Shaping a nanobody against the flagellar rod protein FlgB

The target was FlgB from a Planctomycetota bacterium, a rod protein of the flagellar basal body. The site was largely helical, with adjoining strands and loops, and mixed hydrophobic side chains with polar and charged ones. All structures and binding effects described here were computed, so however reasonable they look, they remain predictions.

Target sequence: MEAGMRGDVLFGLMRATAMRSRVIGNNIANFETPGYVRQVVRFEDLVSSELERGRKDFSELEPVTENDELTPGRPDGNNVNLELEIASARMNRLQSELWGSLLQARFGLLKASIESSR

Starting nanobody: QVQLQESGGGLVQPGGSLRLSCAASGDTFGLLLMGWYRQAPGHQRELVAVKTSSGLTRYTESVKGRFTISRDNARKMVYLQMNSLKPEDTAVYYCNAIRLPGGPPYGPAETYWGQGTQVTVSS

The two are predicted to dock like this:
Amino acid sequence: MEAGMRGDVLFGLMRATAMRSRVIGNNIANFETPGYVRQVVRFEDLVSSELERGRKDFSELEPVTENDELTPGRPDGNNVNLELEIASARMNRLQSELWGSLLQARFGLLKASIESSR
Amino acid sequence: QVQLQESGGGLVQPGGSLRLSCAASGDTFGLLLMGWYRQAPGHQRELVAVKTSSGLTRYTESVKGRFTISRDNARKMVYLQMNSLKPEDTAVYYCNAIRLPGGPPYGPAETYWGQGTQVTVSS
């Protein structure tokens, strides 16, 4: 069974979205820099990998920033695609808001001891 | 890739009930969240209810106490029981799922939508 949206995973997702916001901004700022290799934040795939391995406790799992060595670049080595970075920023913002909303619901439930559904 | 198939929409009188179903198929490992959004003509798509694989839920305020989301993680199903329906609940209801990626490209979790199912509450 999947670990689901536990508090430790939700906190990690929020941290990953915060880190990713800055990383995407840096990629965009460097879309014309010769030789620049875009960076990515990994967390969501790390959670998936650890779920497959049967991991039960995610409190120690941290987001990491890495160079993207897989996306092909232009002849100058720069592999930033501006349109894709902007789309990623938009999705990252939407998910940040969703994860934040779920965290607030979780804390509200614990604090008030009132359930909004079953 | 994940495919979402909704069913259960239809026409109902005010005060009536409907139960929406949505099945996820394809690469369904890592489905963190399933839920329902709706869109009425001339309005933006809005959240109705979502449920994580661990059971955490969130409802939009206008449906609390009337709608109940449930989820079968093993069958990759999500359901929306809609009671005490009102004309303002009339909309296309979309199943939504969010899946953890299994590898590159790295980024936010993957978001999937169904085709939608019409719910009409006659006034």

Residues are numbered sequentially along each chain, without an antibody numbering scheme. At the start, the binder's CDR1 loop rested on target Met5, Leu51 and Glu52, and CDR2 lay around target Met5 and Leu102. The long CDR3 covered target Val40 to Ser48 and reached Gln95 and Trp99. Each round made several replacements in the working design, the best binder so far, and was judged against it.

Round 1 introduced Thr52→Ile/Pro108→Met/Ala109→Phe, and predicted binding was stronger. In CDR3, Ala109 had offered a backbone hydrogen bond to target Gln95. The phenylalanine packed against target Gln95 and Leu98, and its backbone bonded to target Ser117. The pose shifted, with Ile52 in CDR2 trading target Met5 and Leu102 for Leu10, while Met108 gave up the proline's packing on target Arg20, Met91 and Asn92. Burying an aromatic ring plausibly helped, though the replacements shared the credit. This variant became the working design.

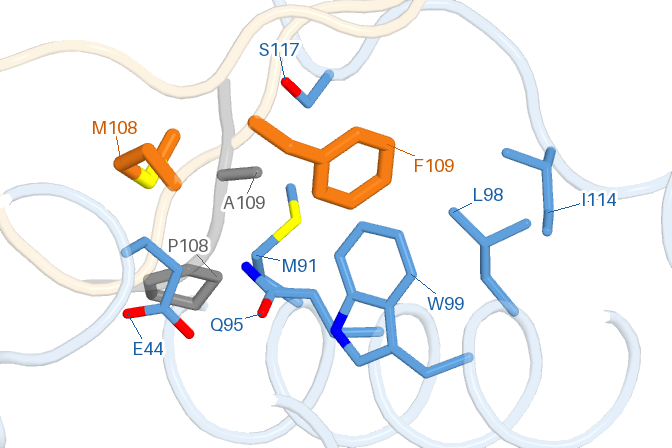
Ala109→Phe and Pro108→Met near target Gln95, Leu98 and Ser117, with old side chains gray, new ones orange and target residues blue. Each close-up shows one of several predicted models, with close polar atoms joined by dashes; the text goes by what most predictions agree on, which may be fewer bonds.

With Pro101→Ile/Tyr106→Gly/Glu110→Ser in round 2, predicted affinity decreased sharply. Tyr106 in CDR3 had lain across target Val40, Arg42 and Asp45, a surface that glycine, with no side chain, could not cover. Ser110 lost the glutamate's contact with target Arg118, and Ile101 found no lasting partner. Removing so much CDR3 contact probably explained the drop, and the working design was kept.

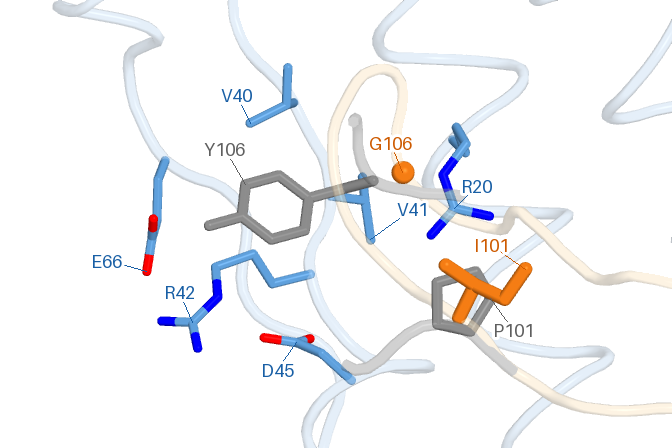
Tyr106→Gly and Pro101→Ile beside target Val40, Arg42 and Asp45.

Round 3, Phe29→Tyr/Val50→Ile/Gly107→Gln, ranked far worse. Tyr29 in CDR1 kept the same partners, Ile50 in CDR2 packed on target Leu102 and Phe107, and Gln107 in CDR3 added hydrogen bonds to target Arg20 and the Val41 backbone. Elsewhere, however, binder Arg58 and Leu100 lost hydrogen bonds to target Leu103 and Ser48. New local contacts may have come at the expense of the wider fit.

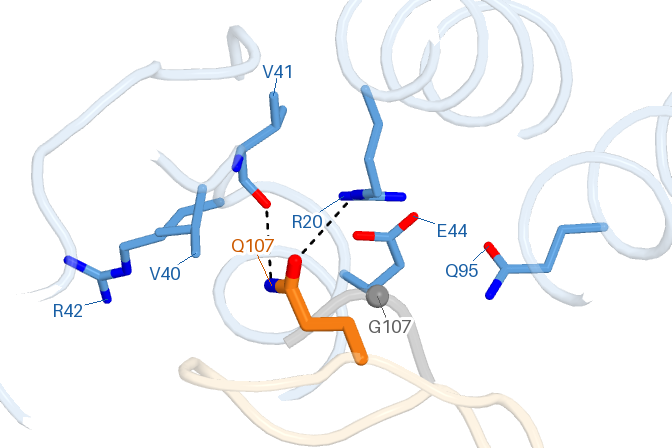
Gly107→Gln among target Arg20, Val41, Glu44 and Gln95.

After Gly107→Lys/Tyr112→Glu in round 4, the binder was predicted to bind more weakly. Gly107 had hydrogen bonded through its backbone to target Gln95, whereas lysine held no stable contact. At the end of CDR3, Tyr112 had packed on target Arg118, and glutamate failed to engage that arginine despite its opposite charge. Either loss could have mattered.

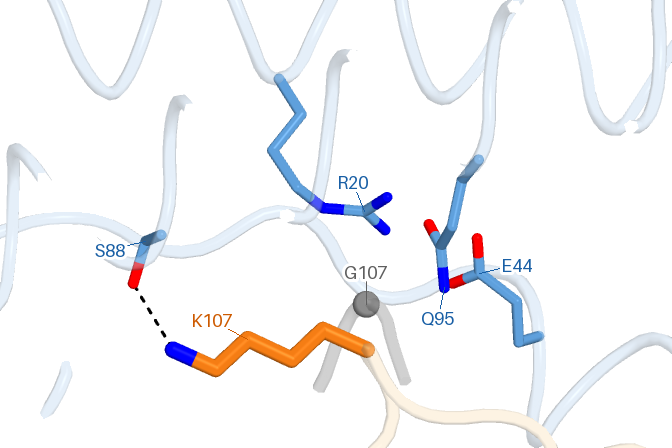
Gly107→Lys near target Arg20, Glu44 and Gln95.

Round 5 tried Tyr59→Phe/Ile98→Thr/Gly107→Ala, and predicted affinity was much lower. Binder Ile98, at the base of CDR3, had packed against target Leu98 and Trp99, and the smaller, more polar threonine let go of both. Even alanine at 107 lost the backbone bond to target Gln95, and the pose shifted. Position 59 in CDR2 only grazed the target with either ring, so the CDR3 replacements were the likelier causes.

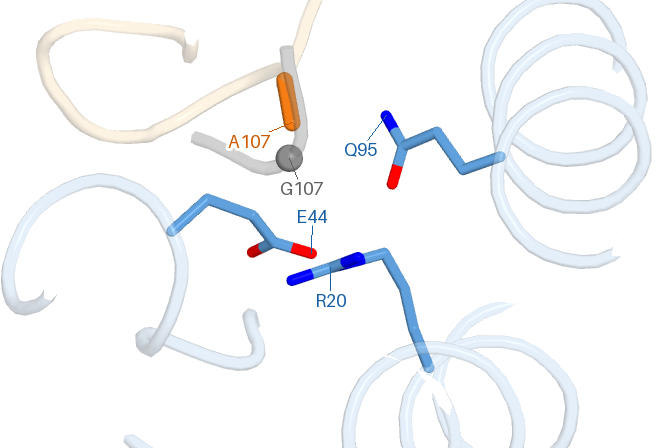
Gly107→Ala with target Arg20, Glu44 and Gln95.

Leu31→Tyr/Phe109→Leu, in round 6, made predicted binding far weaker. The variant could not be placed reliably on the target, so its contacts were unknown. Leu31 in CDR1 had only brushed target Leu51, while Phe109 had packed on target Gln95 and Leu98. Leucine may have been too small to stand in for that ring, although the added bulk at 31 could also have been responsible.

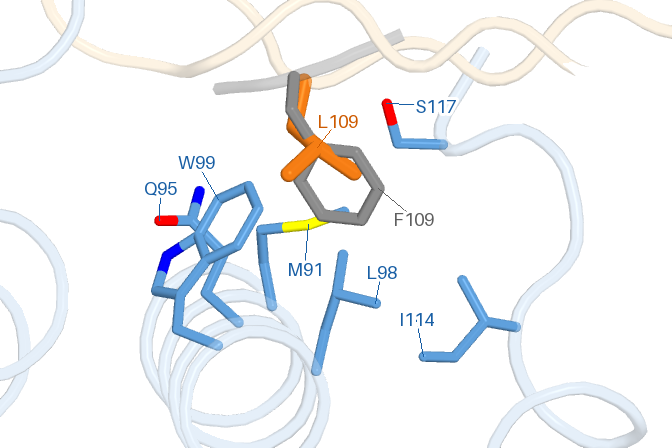
Phe109→Leu near target Gln95, Leu98 and Trp99, with the variant laid onto the earlier design's pose.

In round 7, Phe29→Trp/Gly107→Asn ranked much worse. Trp29 packed on target Ser48 and Glu52 as phenylalanine had, and Asn107 kept the backbone bond to target Gln95 while reaching Arg20. Binder Pro104 and Thr111 lost their packing on target Leu70 and Ser116, but such modest changes did not account for so large a drop.

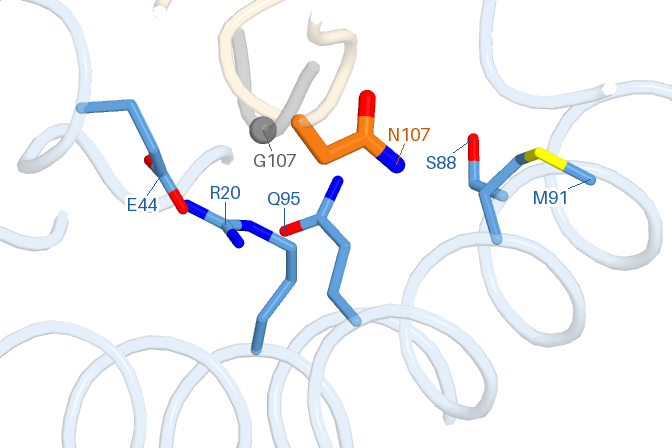
Gly107→Asn beside target Arg20, Glu44 and Gln95.

Round 8 brought Leu32→Ile/Pro101→Gln/Tyr106→Trp, and predicted affinity decreased. Leu32 in CDR1 had nestled among target Val9, Leu13, Leu51 and Trp99. Isoleucine, equally hydrophobic but branched closer to the backbone, kept only Val9 and Leu51, suggesting that shape mattered in this patch. Trp106 covered the same target residues as tyrosine, and Gln101 stayed peripheral.

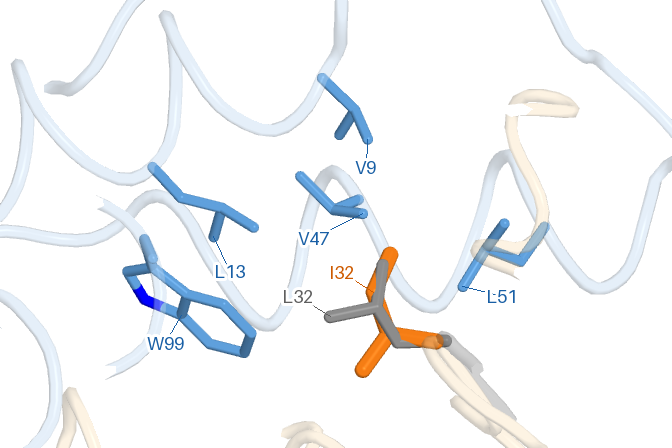
Leu32→Ile among target Val9, Leu13, Leu51 and Trp99.

The Gly30→Ala/Ile98→Arg variant of round 9 was predicted to bind far more weakly. No trustworthy pose emerged. Arginine would have brought a charge to the hydrophobic target pair Leu98 and Trp99, a probable mismatch. Alanine might also have restricted CDR1 where Gly30 had skimmed target Ser48 and Leu51.

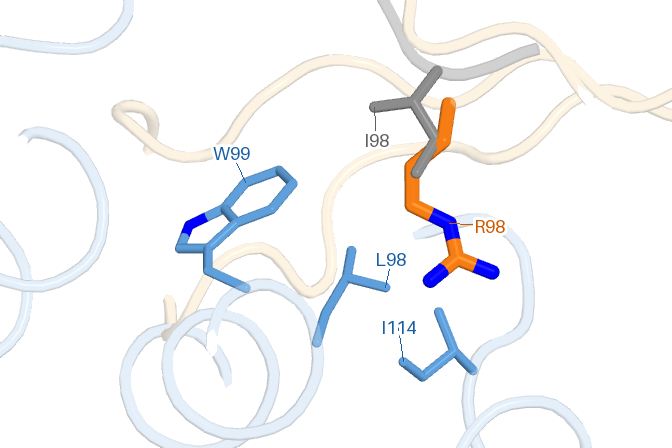
Ile98→Arg near target Leu98, Trp99 and Ile114, with the variant laid onto the earlier design's pose.

For Ile98→Met/Leu100→Trp/Gly107→Pro in round 10, predicted affinity was far lower. Met98 held target Leu98 but not Trp99. The bulky Trp100 in CDR3 left target Val47 and reached Gln95 and Trp99, while Pro107, lacking a backbone amide hydrogen, no longer bonded to target Gln95. The pose shifted and binder Leu32 came off target Val9, Leu13 and Leu51, so reshaping CDR3 seemed to have cost CDR1 its seat.

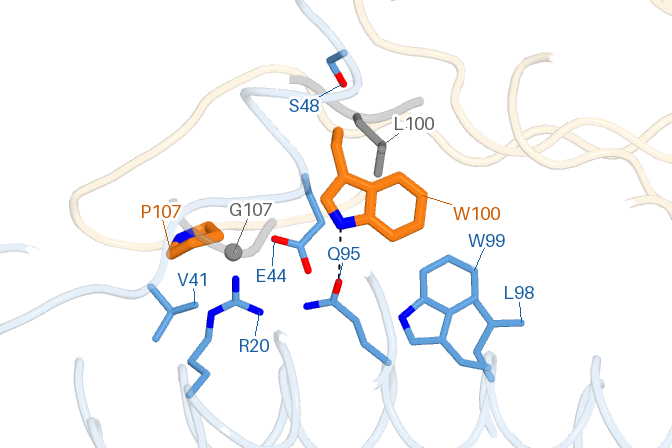
Leu100→Trp and Gly107→Pro around target Glu44, Ser48, Gln95 and Trp99.

Round 11 combined Gly30→Ser/Gly103→Pro/Met108→Pro and ranked far worse. None of the original residues had made more than light contact, yet the variant had no dependable pose. Removing glycines and adding prolines restricts backbone geometry, which may have kept the loops from fitting the site.

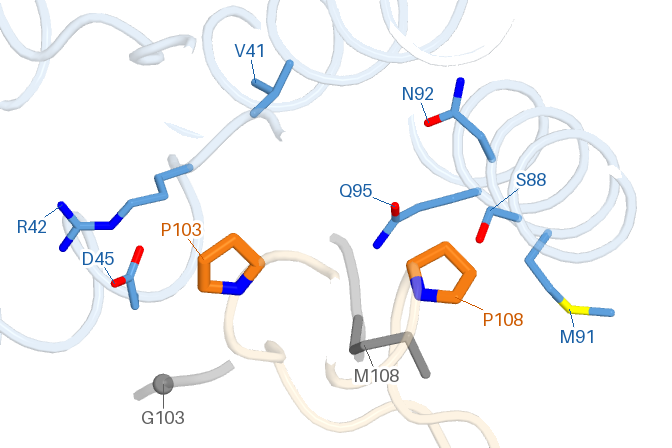
Met108→Pro and Gly103→Pro near target Arg42, Asp45, Met91 and Gln95.

Predicted binding was much weaker with Leu56→Tyr/Glu110→Pro in round 12. The nanobody adopted a different pose altogether. Leu56 in CDR2 had lightly touched target Asp8 and Leu10, whereas tyrosine packed on target Leu109. Pro110 lost the contact with target Arg118, and might also have distorted the backbone next to binder Phe109. The round 1 variant remained the working design.

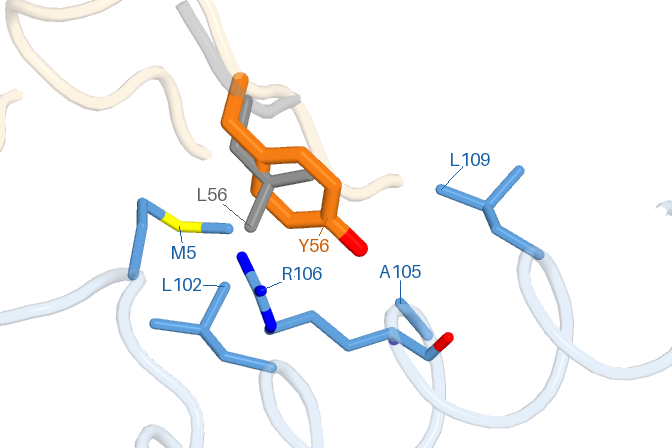
Leu56→Tyr near target Leu102, Arg106 and Leu109, with the old binder laid onto the new pose.

Round 13 made the replacements Phe29→Tyr/Phe109→Trp, and predicted affinity increased. Tryptophan kept the packing on target Gln95 and Leu98 and extended it to Met91, Leu94 and Ser117. It also hydrogen bonded to the target Glu115 backbone and paired backbone to backbone with target Ser117. An indole offers both a broad hydrophobic face and a hydrogen bond donor, which suited a spot where helix met loop. Since Tyr29 kept the same partners, Trp109 was the likelier source of the gain, though it was not tested alone. Both were carried into the new working design.

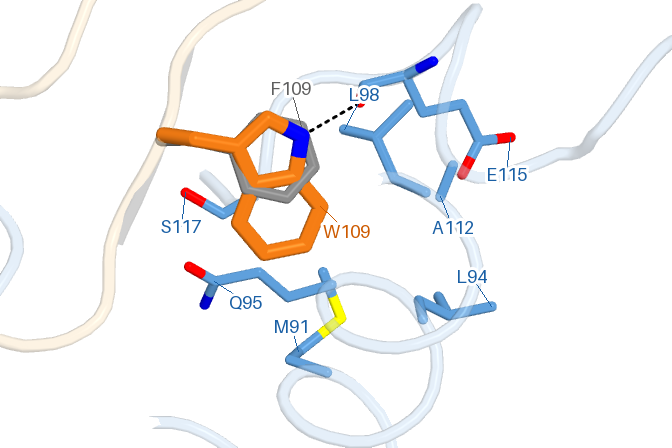
Phe109→Trp among target Met91, Leu94, Gln95, Leu98, Glu115 and Ser117.

In round 14, Ile52→Thr/Met108→Pro/Trp109→Ala caused a large fall in predicted affinity. These replacements restored the starting residues, leaving Tyr29 as the only change from the start. Ala109 touched target Gln95 and Trp99 but lost the indole's wider network, Thr52 released target Leu10, and the pose shifted. Pro108 packed on target Met91 and Gln95, evidently without making up the difference. The result supported the value of these positions as a group.

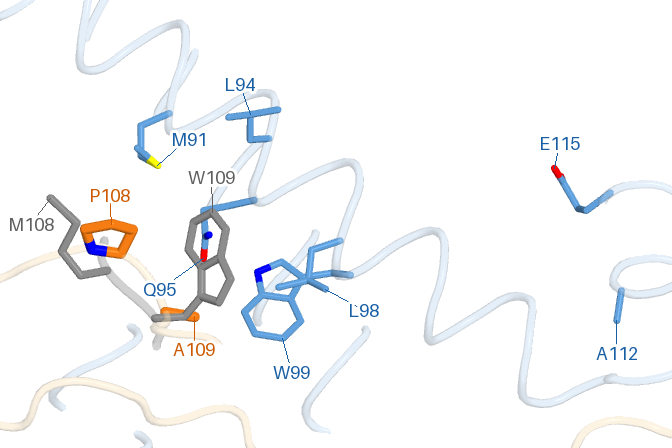
Trp109→Ala and Met108→Pro beside target Met91, Leu94, Gln95 and Leu98.

Leu31→Phe/Leu56→Phe/Pro101→Asn ranked far worse in round 15. Phe31 and Asn101 stayed marginal, but Phe56 left target Asp8 for Ala105 and Arg106. As the pose shifted, binder Ser54 lost target Asp8 and Phe58, and binder Arg58 lost its bond to the target Leu103 backbone. As in round 12, a ring at 56 accompanied a displaced binder, hinting that it drew CDR2 out of place.

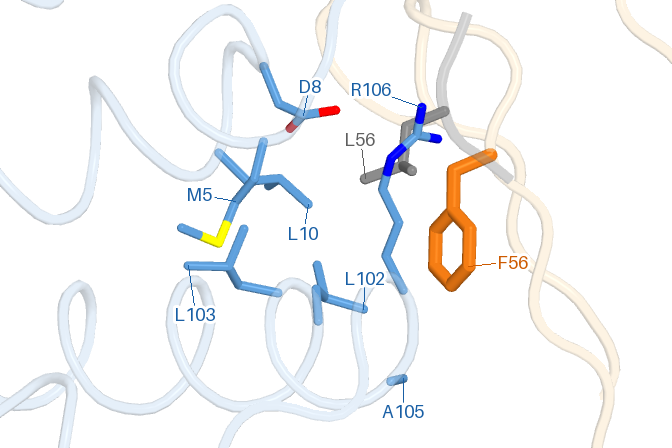
Leu56→Phe near target Asp8, Ala105 and Arg106.

Round 16 tested Tyr29→Trp/Gly107→Asn/Thr111→Arg, and the variant was predicted to bind much more weakly. Its pose was too uncertain to read. In the working design, Gly107 had made backbone bonds to target Glu44 and Gln95, and Thr111 in CDR3 had packed on target Ile114 and bonded to Ser116. Larger side chains may have disrupted both, and Trp29 with Asn107 had also fared badly in round 7.

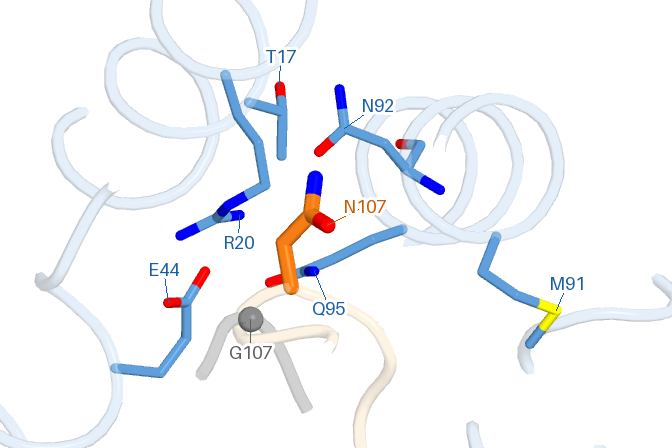
Gly107→Asn near target Arg20, Glu44 and Gln95, with the variant laid onto the earlier design's pose.

The best design overall was that of round 13, carrying Phe29→Tyr/Thr52→Ile/Pro108→Met/Ala109→Trp relative to the start. It ranked far better than the starting nanobody, and its interface was predicted with confidence.

Final sequence: QVQLQESGGGLVQPGGSLRLSCAASGDTYGLLLMGWYRQAPGHQRELVAVKISSGLTRYTESVKGRFTISRDNARKMVYLQMNSLKPEDTAVYYCNAIRLPGGPPYGMWETYWGQGTQVTVSS

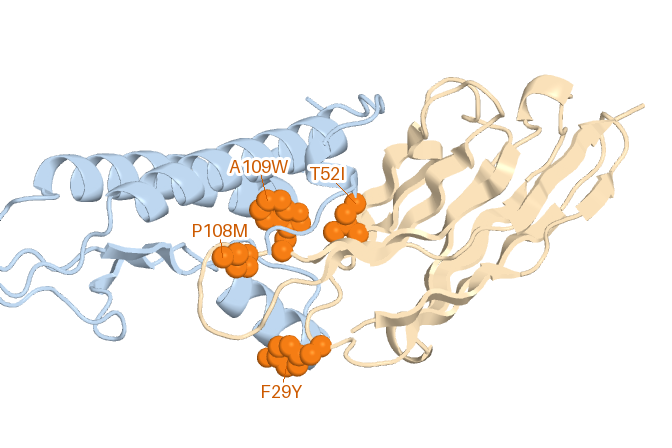
The whole final complex, with the target pale blue, the binder pale orange and side chains that differ from the start as orange spheres.

For this target, the predictions favored an interface led by CDR3. Binder position 109 did best with a large aromatic, especially tryptophan, lying against target Met91, Leu94, Gln95 and Leu98 and bonding to the loop at Glu115 and Ser117. Hydrophobic Ile98 and Leu100 covered target Trp99 and nearby residues, Tyr106 spanned target Val40, Arg42 and Asp45, and Glu110 formed a salt bridge with target Arg118. In the other loops, the favored design set Tyr29 on target Ser48 and Glu52, Leu32 on target Leu51 and Trp99, and Ile52 on target Leu10, with polar Ser54 and Arg58 supplying hydrogen bonds.

The predictions also favored keeping glycine at binder position 107, since every variant that replaced it ranked worse, even with added contacts. They argued against polar or charged residues at 98, smaller ones at 106 or 109, rings at 31 or 56, replacing Gly30, and new prolines in CDR3. Because replacements always came in groups, these preferences were inferred from recurring patterns and modelled contacts, and none was established on its own.